Reading a designed antibody against acyl carrier protein, one edit at a time

The target is a bacterial acyl carrier protein, the small protein that carries growing acyl chains during fatty acid synthesis; the stretch used here may be one domain of it.

Target sequence: MSVQHEIRQFIIDNFLMGQDSDDLKDDSSFLEEGVIDSTGVLELVGFLEENYNIKVEDEELIPENLDSIKNICAYIKLKRSN

The binder is an antibody Fv, with a heavy chain (HC) and a light chain (LC). Numbering runs sequentially along each chain as shown.

Starting design: VH: QVQLQESGPGLVKPSETLSLTCTVSGGSVSRRNLYWGWIRQPPGKGLEWIGSIDQSGSTYYNPSLKSRVTISVDTSKNQFSLKMNSMTAADTAVYYCARETEGSYDAFGLTLVLRARYWGQGTLVTVSS VL: QSALTQPPSVSGAPGQRVAISCTGSSANIGAGMAVHWYQQLPRTAPKLLIYGGSLRASGVPDRFSGSQSGTSASLVITGLQPEDEADYFCQSWDVSLNAAVFGTGTKVTVL

The two are predicted to dock like this:
Amino acid sequence: MSVQHEIRQFIIDNFLMGQDSDDLKDDSSFLEEGVIDSTGVLELVGFLEENYNIKVEDEELIPENLDSIKNICAYIKLKRSN
Amino acid sequence: QVQLQESGPGLVKPSETLSLTCTVSGGSVSRRNLYWGWIRQPPGKGLEWIGSIDQSGSTYYNPSLKSRVTISVDTSKNQFSLKMNSMTAADTAVYYCARETEGSYDAFGLTLVLRARYWGQGTLVTVSS
Amino acid sequence: QSALTQPPSVSGAPGQRVAISCTGSSANIGAGMAVHWYQQLPRTAPKLLIYGGSLRASGVPDRFSGSQSGTSASLVITGLQPEDEADYFCQSWDVSLNAAVFGTGTKVTVL
């Protein structure tokens, strides 16, 4: 199962009441669409660290890394290449 | 795509109660982290926030209006509503419903402020005898 | 009623830069409350343009940028286009009122 699919499923299950939405595109902003609040960011970080064996540093908690499925996938790819 | 549609009377007599409903499609009024709001605009003038309600039923009202405003949600119909008592000519405006979010909390360094991401097309309410 | 203050109008020729100020108080912008910006084309609903001070909403061109500091915020439009002719409203939160507050509105005219 792709990283993208795993991220999408996590978002659906934890923040969207288990319902996939045509409005949740890979580039949809979580902040703009109200998908995630600060507690949700921490839940997401926990999921990423556990499932992909990466460490998310405090300075990496920025929208460019975490604010969409596309951004998260790119961030994981970068972190794994180190 | 989430869509919002206002419905209700376009004409209200002075001293009567306005009742508007917003029908939400493409999304759920019960969703976590969302607020459902009403905003109005008198013709040729600026925007005024009326109030908002979240999925738990907690309400936030503009203090200048709160004595005569009630916002409610009906989860079974996926709707939310505005009642405003004691209407006057000063209440003539386009009334918008909106889906609102707060900004990210401390994790992204943004400050908590409600913003209206999705708007209905608006409905003109005229208060006239 | 407390409102955020904006100039009533600004104008520019196509391709130019215009800036719209939004001035608040210590009870709103000066309390660290984020500023949002809305564009309203004639006879349409407002559209979210900038949120959280500087984040562009989906589909908004990068010629729109926002910033805030102290008790004020600014919306900047570079490379002004004819379709940018609209009313622009800032919005924040007032902690003393516990309410959303909008700016007075700015009409942008493209010459």

The site centers on target L31, E32, E33 and G34, where a helix runs into a loop. It offers negative charge at E32 and E33, exposed backbone, and greasy surface at L31 and P63. In the starting model, HC R99 and R117 form salt bridges there, HC F108 rests on P63, and LC Y51 and S58 reach the helix end from the other chain. Structures and changes in binding alike were judged by computation, not measured. Each step edits the best design so far, called the incumbent.

Q: Characterise the effect of HC T101->V on predicted binding to the target. T101 sits in CDR-H3 and lies against target G34.
A: Binding is predicted to improve, and V101 joins the incumbent. V101 still lies against G34, while HC N33 gains an H-bond to the G34 backbone and HC S30 now touches target M17. A likely reason is that valine, similar in size to threonine but without the hydroxyl, suits this close contact better.

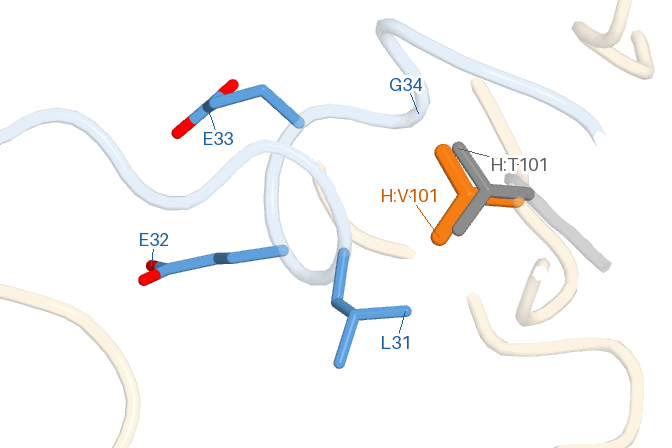
Close-up of HC T101->V, old side chain gray and new one orange, with target L31, E32, E33 and G34 in blue. Throughout, dashed lines are the polar contacts of just the one model drawn; the text counts only contacts that most of the models share.

Q: True or false: with HC L114->A, the binder is no longer predicted to bind the target as well as the incumbent. L114 is in CDR-H3 and has no steady contact with the target.
A: True; it is predicted to bind less well, and the incumbent stays. A114 touches nothing on the target either, but contacts elsewhere disappear: HC S30 with M17, and HC R32 with F15 and E43. Perhaps the larger leucine helps support the loop from within.

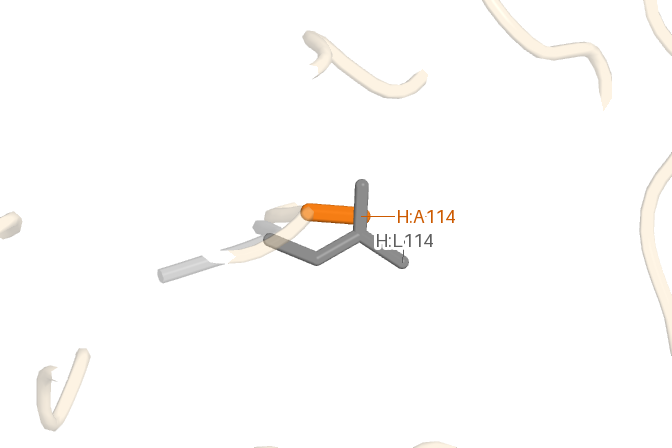
Close-up of HC L114->A; no target residue is close enough to be drawn.

Q: I'm tempted to drop HC R117->K from the panel. Would that mean missing a binder predicted to be better? R117, in CDR-H3, lies along target E32 and forms salt bridges with E32 and E33.
A: No; it is predicted to bind about the same, and the incumbent stays. K117 keeps the same contacts, which fits the idea that positive charge is what counts here.

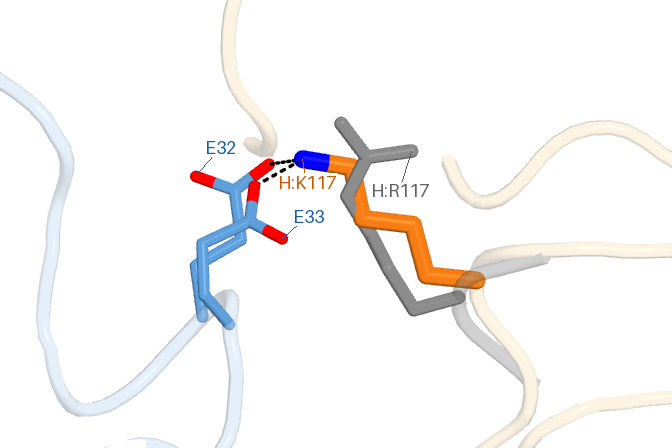
Close-up of HC R117->K with target E32 and E33.

Q: Does HC V101->I bring about stronger predicted binding than that of the incumbent? V101 is the residue carried forward earlier, resting on target G34.
A: No, binding is predicted to weaken, so V101 stays. I101 touches E33 as well as G34, so an added contact does not guarantee a better prediction. The extra bulk may simply be too much for this spot.

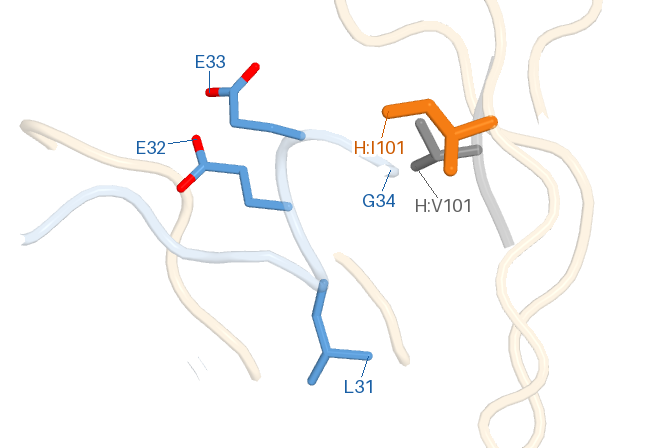
Close-up of HC V101->I with target L31, E32, E33 and G34.

Q: Characterise the effect of HC R99->I on predicted binding to the target. R99, in CDR-H3, forms a salt bridge with target E33.
A: Binding is expected to suffer, and the incumbent stays. I99 has no steady contact with the target, and HC N33 loses its H-bond to the G34 backbone. Isoleucine carries no charge to answer E33, the probable cause.

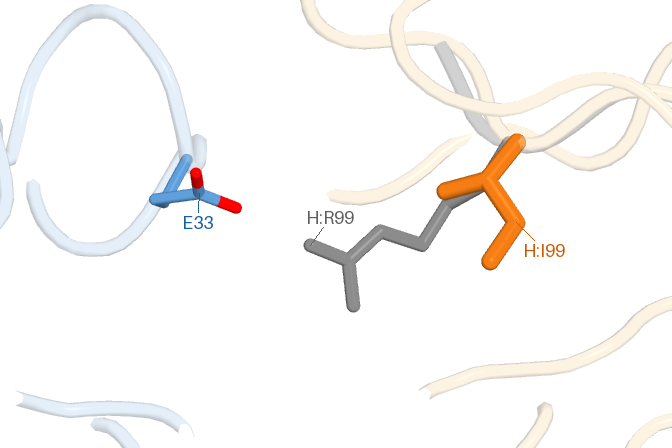
Close-up of HC R99->I with target E33.

Q: True or false: with HC S104->T/LC S58->Y, the binder is no longer predicted to bind the target as well as the incumbent. HC S104, in CDR-H3, H-bonds to the backbone of target I36 and touches D37. LC S58, in CDR-L2, H-bonds to E32 through its own backbone.
A: True; predicted binding is weaker, and neither edit is kept. T104 gives up its old contacts for a slight brush with S38, and HC N33 loses its H-bond to the G34 backbone. LC Y58 keeps the backbone H-bond. The losses on the heavy chain look suspicious, but the edits came together and the blame can't be divided.

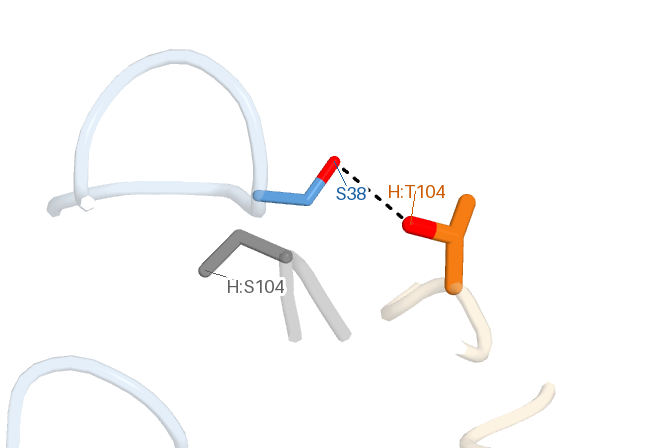
Close-up of HC S104->T, with the old binder laid onto the new pose and target S38 drawn.

Q: I'm tempted to drop HC R31->T/HC Y105->Q from the panel. Would that mean missing a binder predicted to be better? R31, in CDR-H1, touches target L16 and H-bonds to the backbone of E33 and G34. Y105, in CDR-H3, covers L31 and V41 and H-bonds to the backbone of L66.
A: No, drop it; binding is predicted to decline sharply, and the incumbent stays. The model can't settle on a dependable pose, so there are no new contacts to read. Both replacements are smaller, and threonine also lacks arginine's charge, but the pair doesn't show which loss matters more.

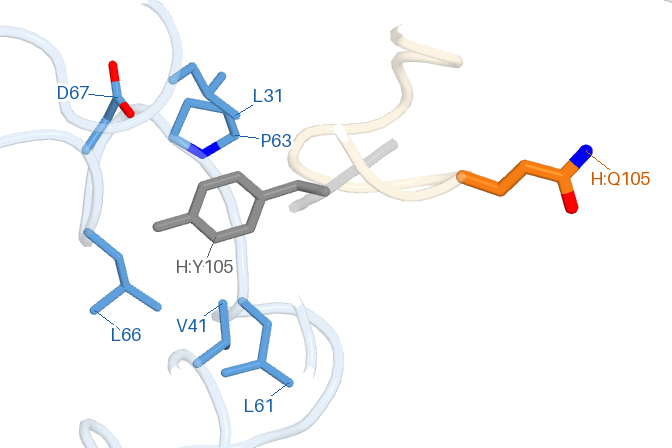
Close-up of HC Y105->Q, laid onto the earlier design's pose, with target L31, V41, L61, P63, L66 and D67.

Q: Does HC S30->E bring about stronger predicted binding than that of the incumbent? S30, in CDR-H1, touches target M17.
A: No; predicted binding matches the incumbent, which stays. E30 still touches M17, so the contact there is unchanged and the new negative charge makes no visible difference.

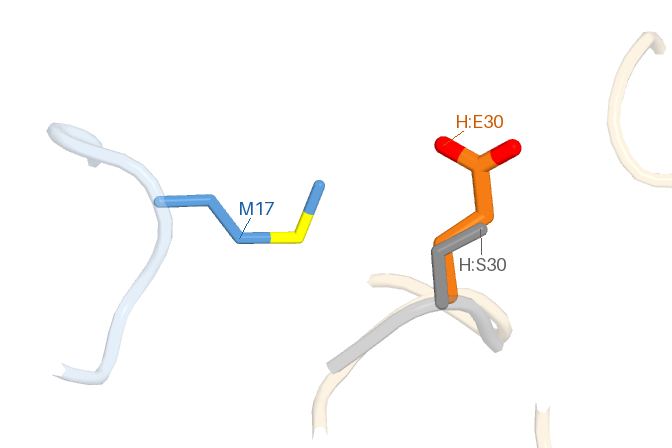
Close-up of HC S30->E with target M17.

Q: Characterise the effect of HC R99->I/HC R117->K on predicted binding to the target. R99 pairs with target E33; R117 pairs with E32 and E33 and lies along E32. Each edit has already been tried alone.
A: Binding is predicted to suffer badly, and the incumbent stays. No reliable pose emerges, so the contacts are silent. Alone, R99->I weakened predicted binding and R117->K left it level; together they fare worse than either. Perhaps lysine copes less well once its charged neighbor is gone.

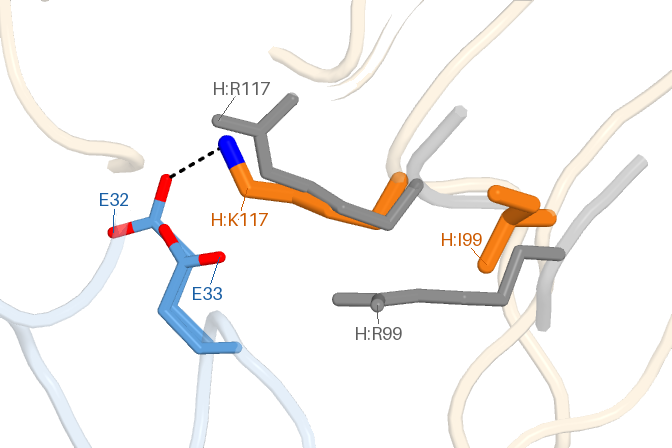
Close-up of HC R99->I and HC R117->K with target E32 and E33.

Q: True or false: with LC Y51->H, the binder is no longer predicted to bind the target as well as the incumbent. Y51 is a framework residue that H-bonds to target S29 and lies against E32.
A: True; it is predicted to bind less well, and Y51 stays. H51 rests on L31 instead, and LC S58 gains an H-bond to E32, but HC S30 and R32 lose their contacts with M17, F15 and D37. Histidine's smaller ring may cover this surface less fully.

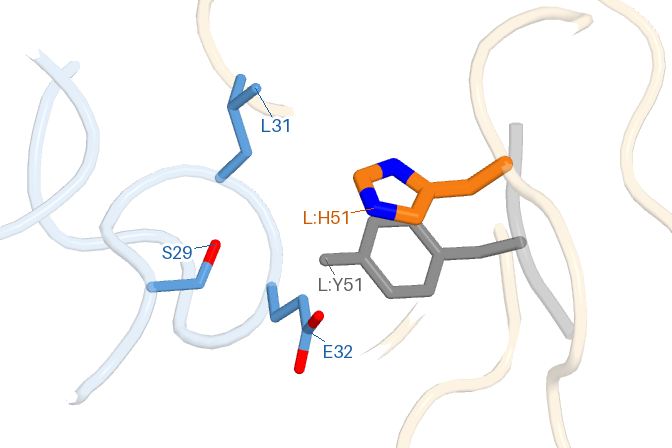
Close-up of LC Y51->H with target S29, L31 and E32.

Q: I'm tempted to drop HC Y118->D from the panel. Would that mean missing a binder predicted to be better? Y118, at the end of CDR-H3, H-bonds to target E33 and lies against it.
A: No, drop it; binding is expected to decline, and the incumbent stays. D118 has no steady contact with the target, and HC N33 loses its H-bond to the G34 backbone, though HC F108 picks up L61. A negative side chain facing E33 probably meets repulsion.

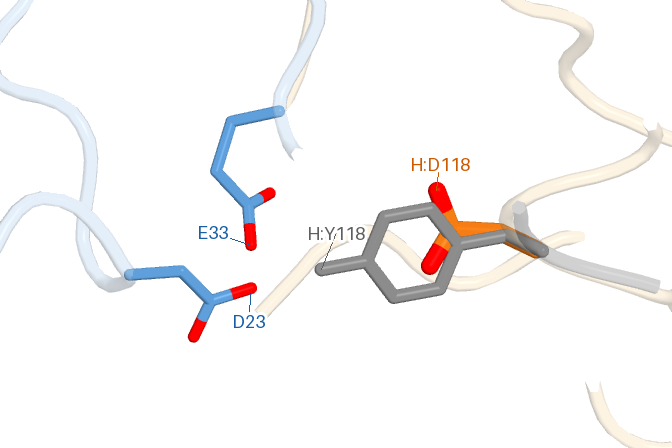
Close-up of HC Y118->D with target D23 and E33.

Q: Does HC Q55->H/HC R115->M bring about stronger predicted binding than that of the incumbent? Q55, in CDR-H2, has no steady contact with the target. R115, in CDR-H3, H-bonds to the backbone of target L31.
A: Yes, binding is predicted to be stronger, and both edits join the incumbent. H55 still touches nothing, while M115 lies against E32. HC N33 now also touches G34, and HC Y105 reaches D37 and the I36 backbone; HC S30 and R32 lose contacts with M17, F15 and E43. With both edits made at once, the credit stays shared.

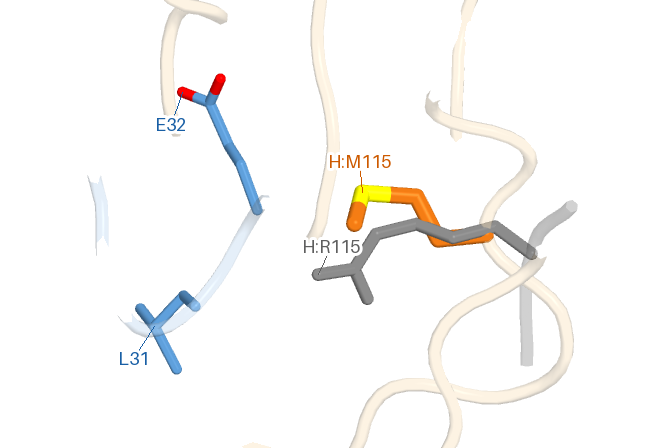
Close-up of HC R115->M with target L31 and E32.

Q: Characterise the effect of HC F108->E on predicted binding to the target. F108, in CDR-H3, sits among target L31, V41, L61, I62, P63 and L66.
A: Binding is predicted to suffer badly, and F108 stays. E108 has no steady contact with the target. HC N33 loses its hold on G34, while HC R99 and Y105 shift to other contacts. A charged side chain is probably a poor match for such a greasy patch.

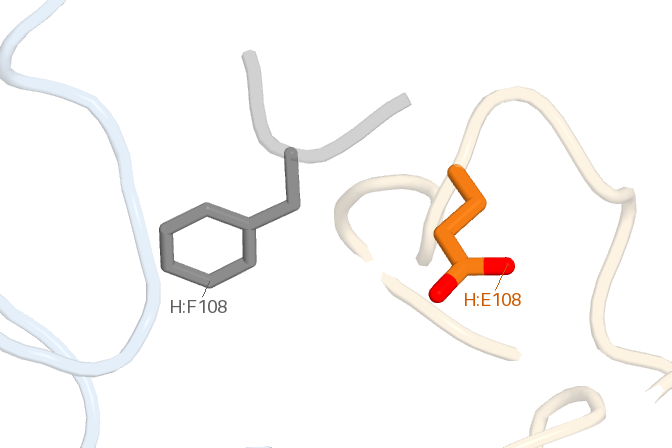
Close-up of HC F108->E, with the old binder laid onto the new pose; no target residue is close enough to be drawn.

Q: True or false: with HC F108->L, the binder is no longer predicted to bind the target as well as the incumbent. This is the same F108, in the same greasy patch.
A: False; it is predicted to bind just as well, though no better, so the incumbent stays. L108 keeps L31, V41, L61 and I62 but gives up P63 and L66. Leucine is greasy too, which seems to be enough.

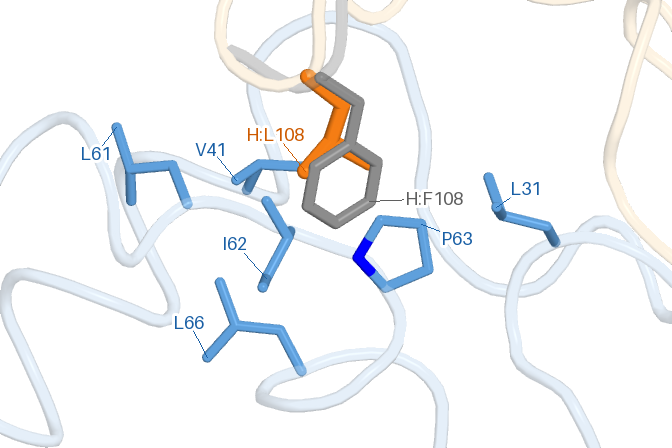
Close-up of HC F108->L with target L31, V41, L61, I62, P63 and L66.

Q: I'm tempted to drop HC V113->R from the panel. Would that mean missing a binder predicted to be better? V113, in CDR-H3, has no steady contact with the target.
A: Yes, keep it; binding is predicted to improve, and R113 joins the incumbent. R113 touches nothing on the target either; the one gain is a backbone H-bond from HC Q1 to target D23. The contacts don't really explain the result, though added positive charge may favor a target this acidic.

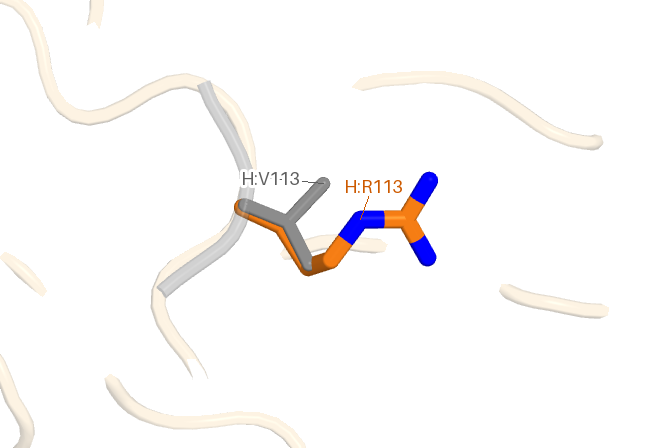
Close-up of HC V113->R; no target residue is close enough to be drawn.

The best design overall is therefore the start plus HC T101->V, Q55->H, R115->M and V113->R, with a large predicted gain in binding over the start.

Final design: VH: QVQLQESGPGLVKPSETLSLTCTVSGGSVSRRNLYWGWIRQPPGKGLEWIGSIDHSGSTYYNPSLKSRVTISVDTSKNQFSLKMNSMTAADTAVYYCAREVEGSYDAFGLTLRLMARYWGQGTLVTVSS VL: QSALTQPPSVSGAPGQRVAISCTGSSANIGAGMAVHWYQQLPRTAPKLLIYGGSLRASGVPDRFSGSQSGTSASLVITGLQPEDEADYFCQSWDVSLNAAVFGTGTKVTVL

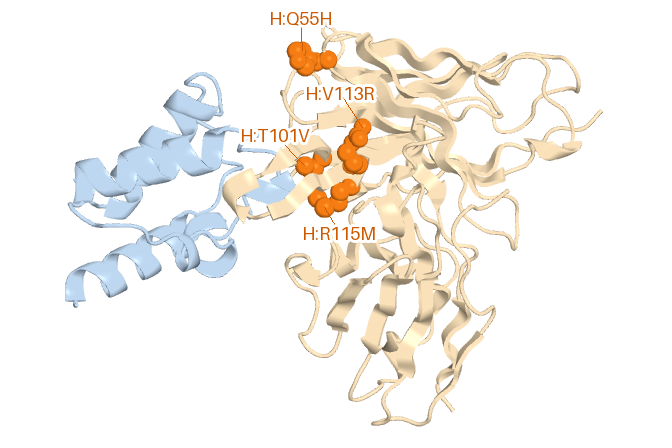
The whole final complex, target pale blue and binder pale orange, with the side chains that differ from the start as orange spheres.

What does this target want from a binder? The predictions favor positive charge facing E32 and E33: arginine at HC 99, and arginine or lysine at HC 117 so long as R99 is there. They favor tyrosine at HC 118, where aspartate does worse, and tyrosine over histidine at LC 51. At HC 108 they ask for a greasy side chain, phenylalanine or leucine, to fill the patch from L31 to L66, and glutamate there is predicted to be very costly. Against G34, valine at HC 101 is favored over both threonine and the bulkier isoleucine.

Some lessons are looser. HC R31 and Y105 look important, but they were changed only together. M115 arrived with H55, and the predicted loss at HC S104 came alongside a light-chain edit. HC S30 tolerates glutamate. HC L114 and R113 seem to matter without touching the target, so a residue that makes no contact isn't automatically free to change. Above all, the predictions advise against removing positive charge beside E33, placing negative charge there or in the greasy patch, and assuming that more contact means better predicted binding.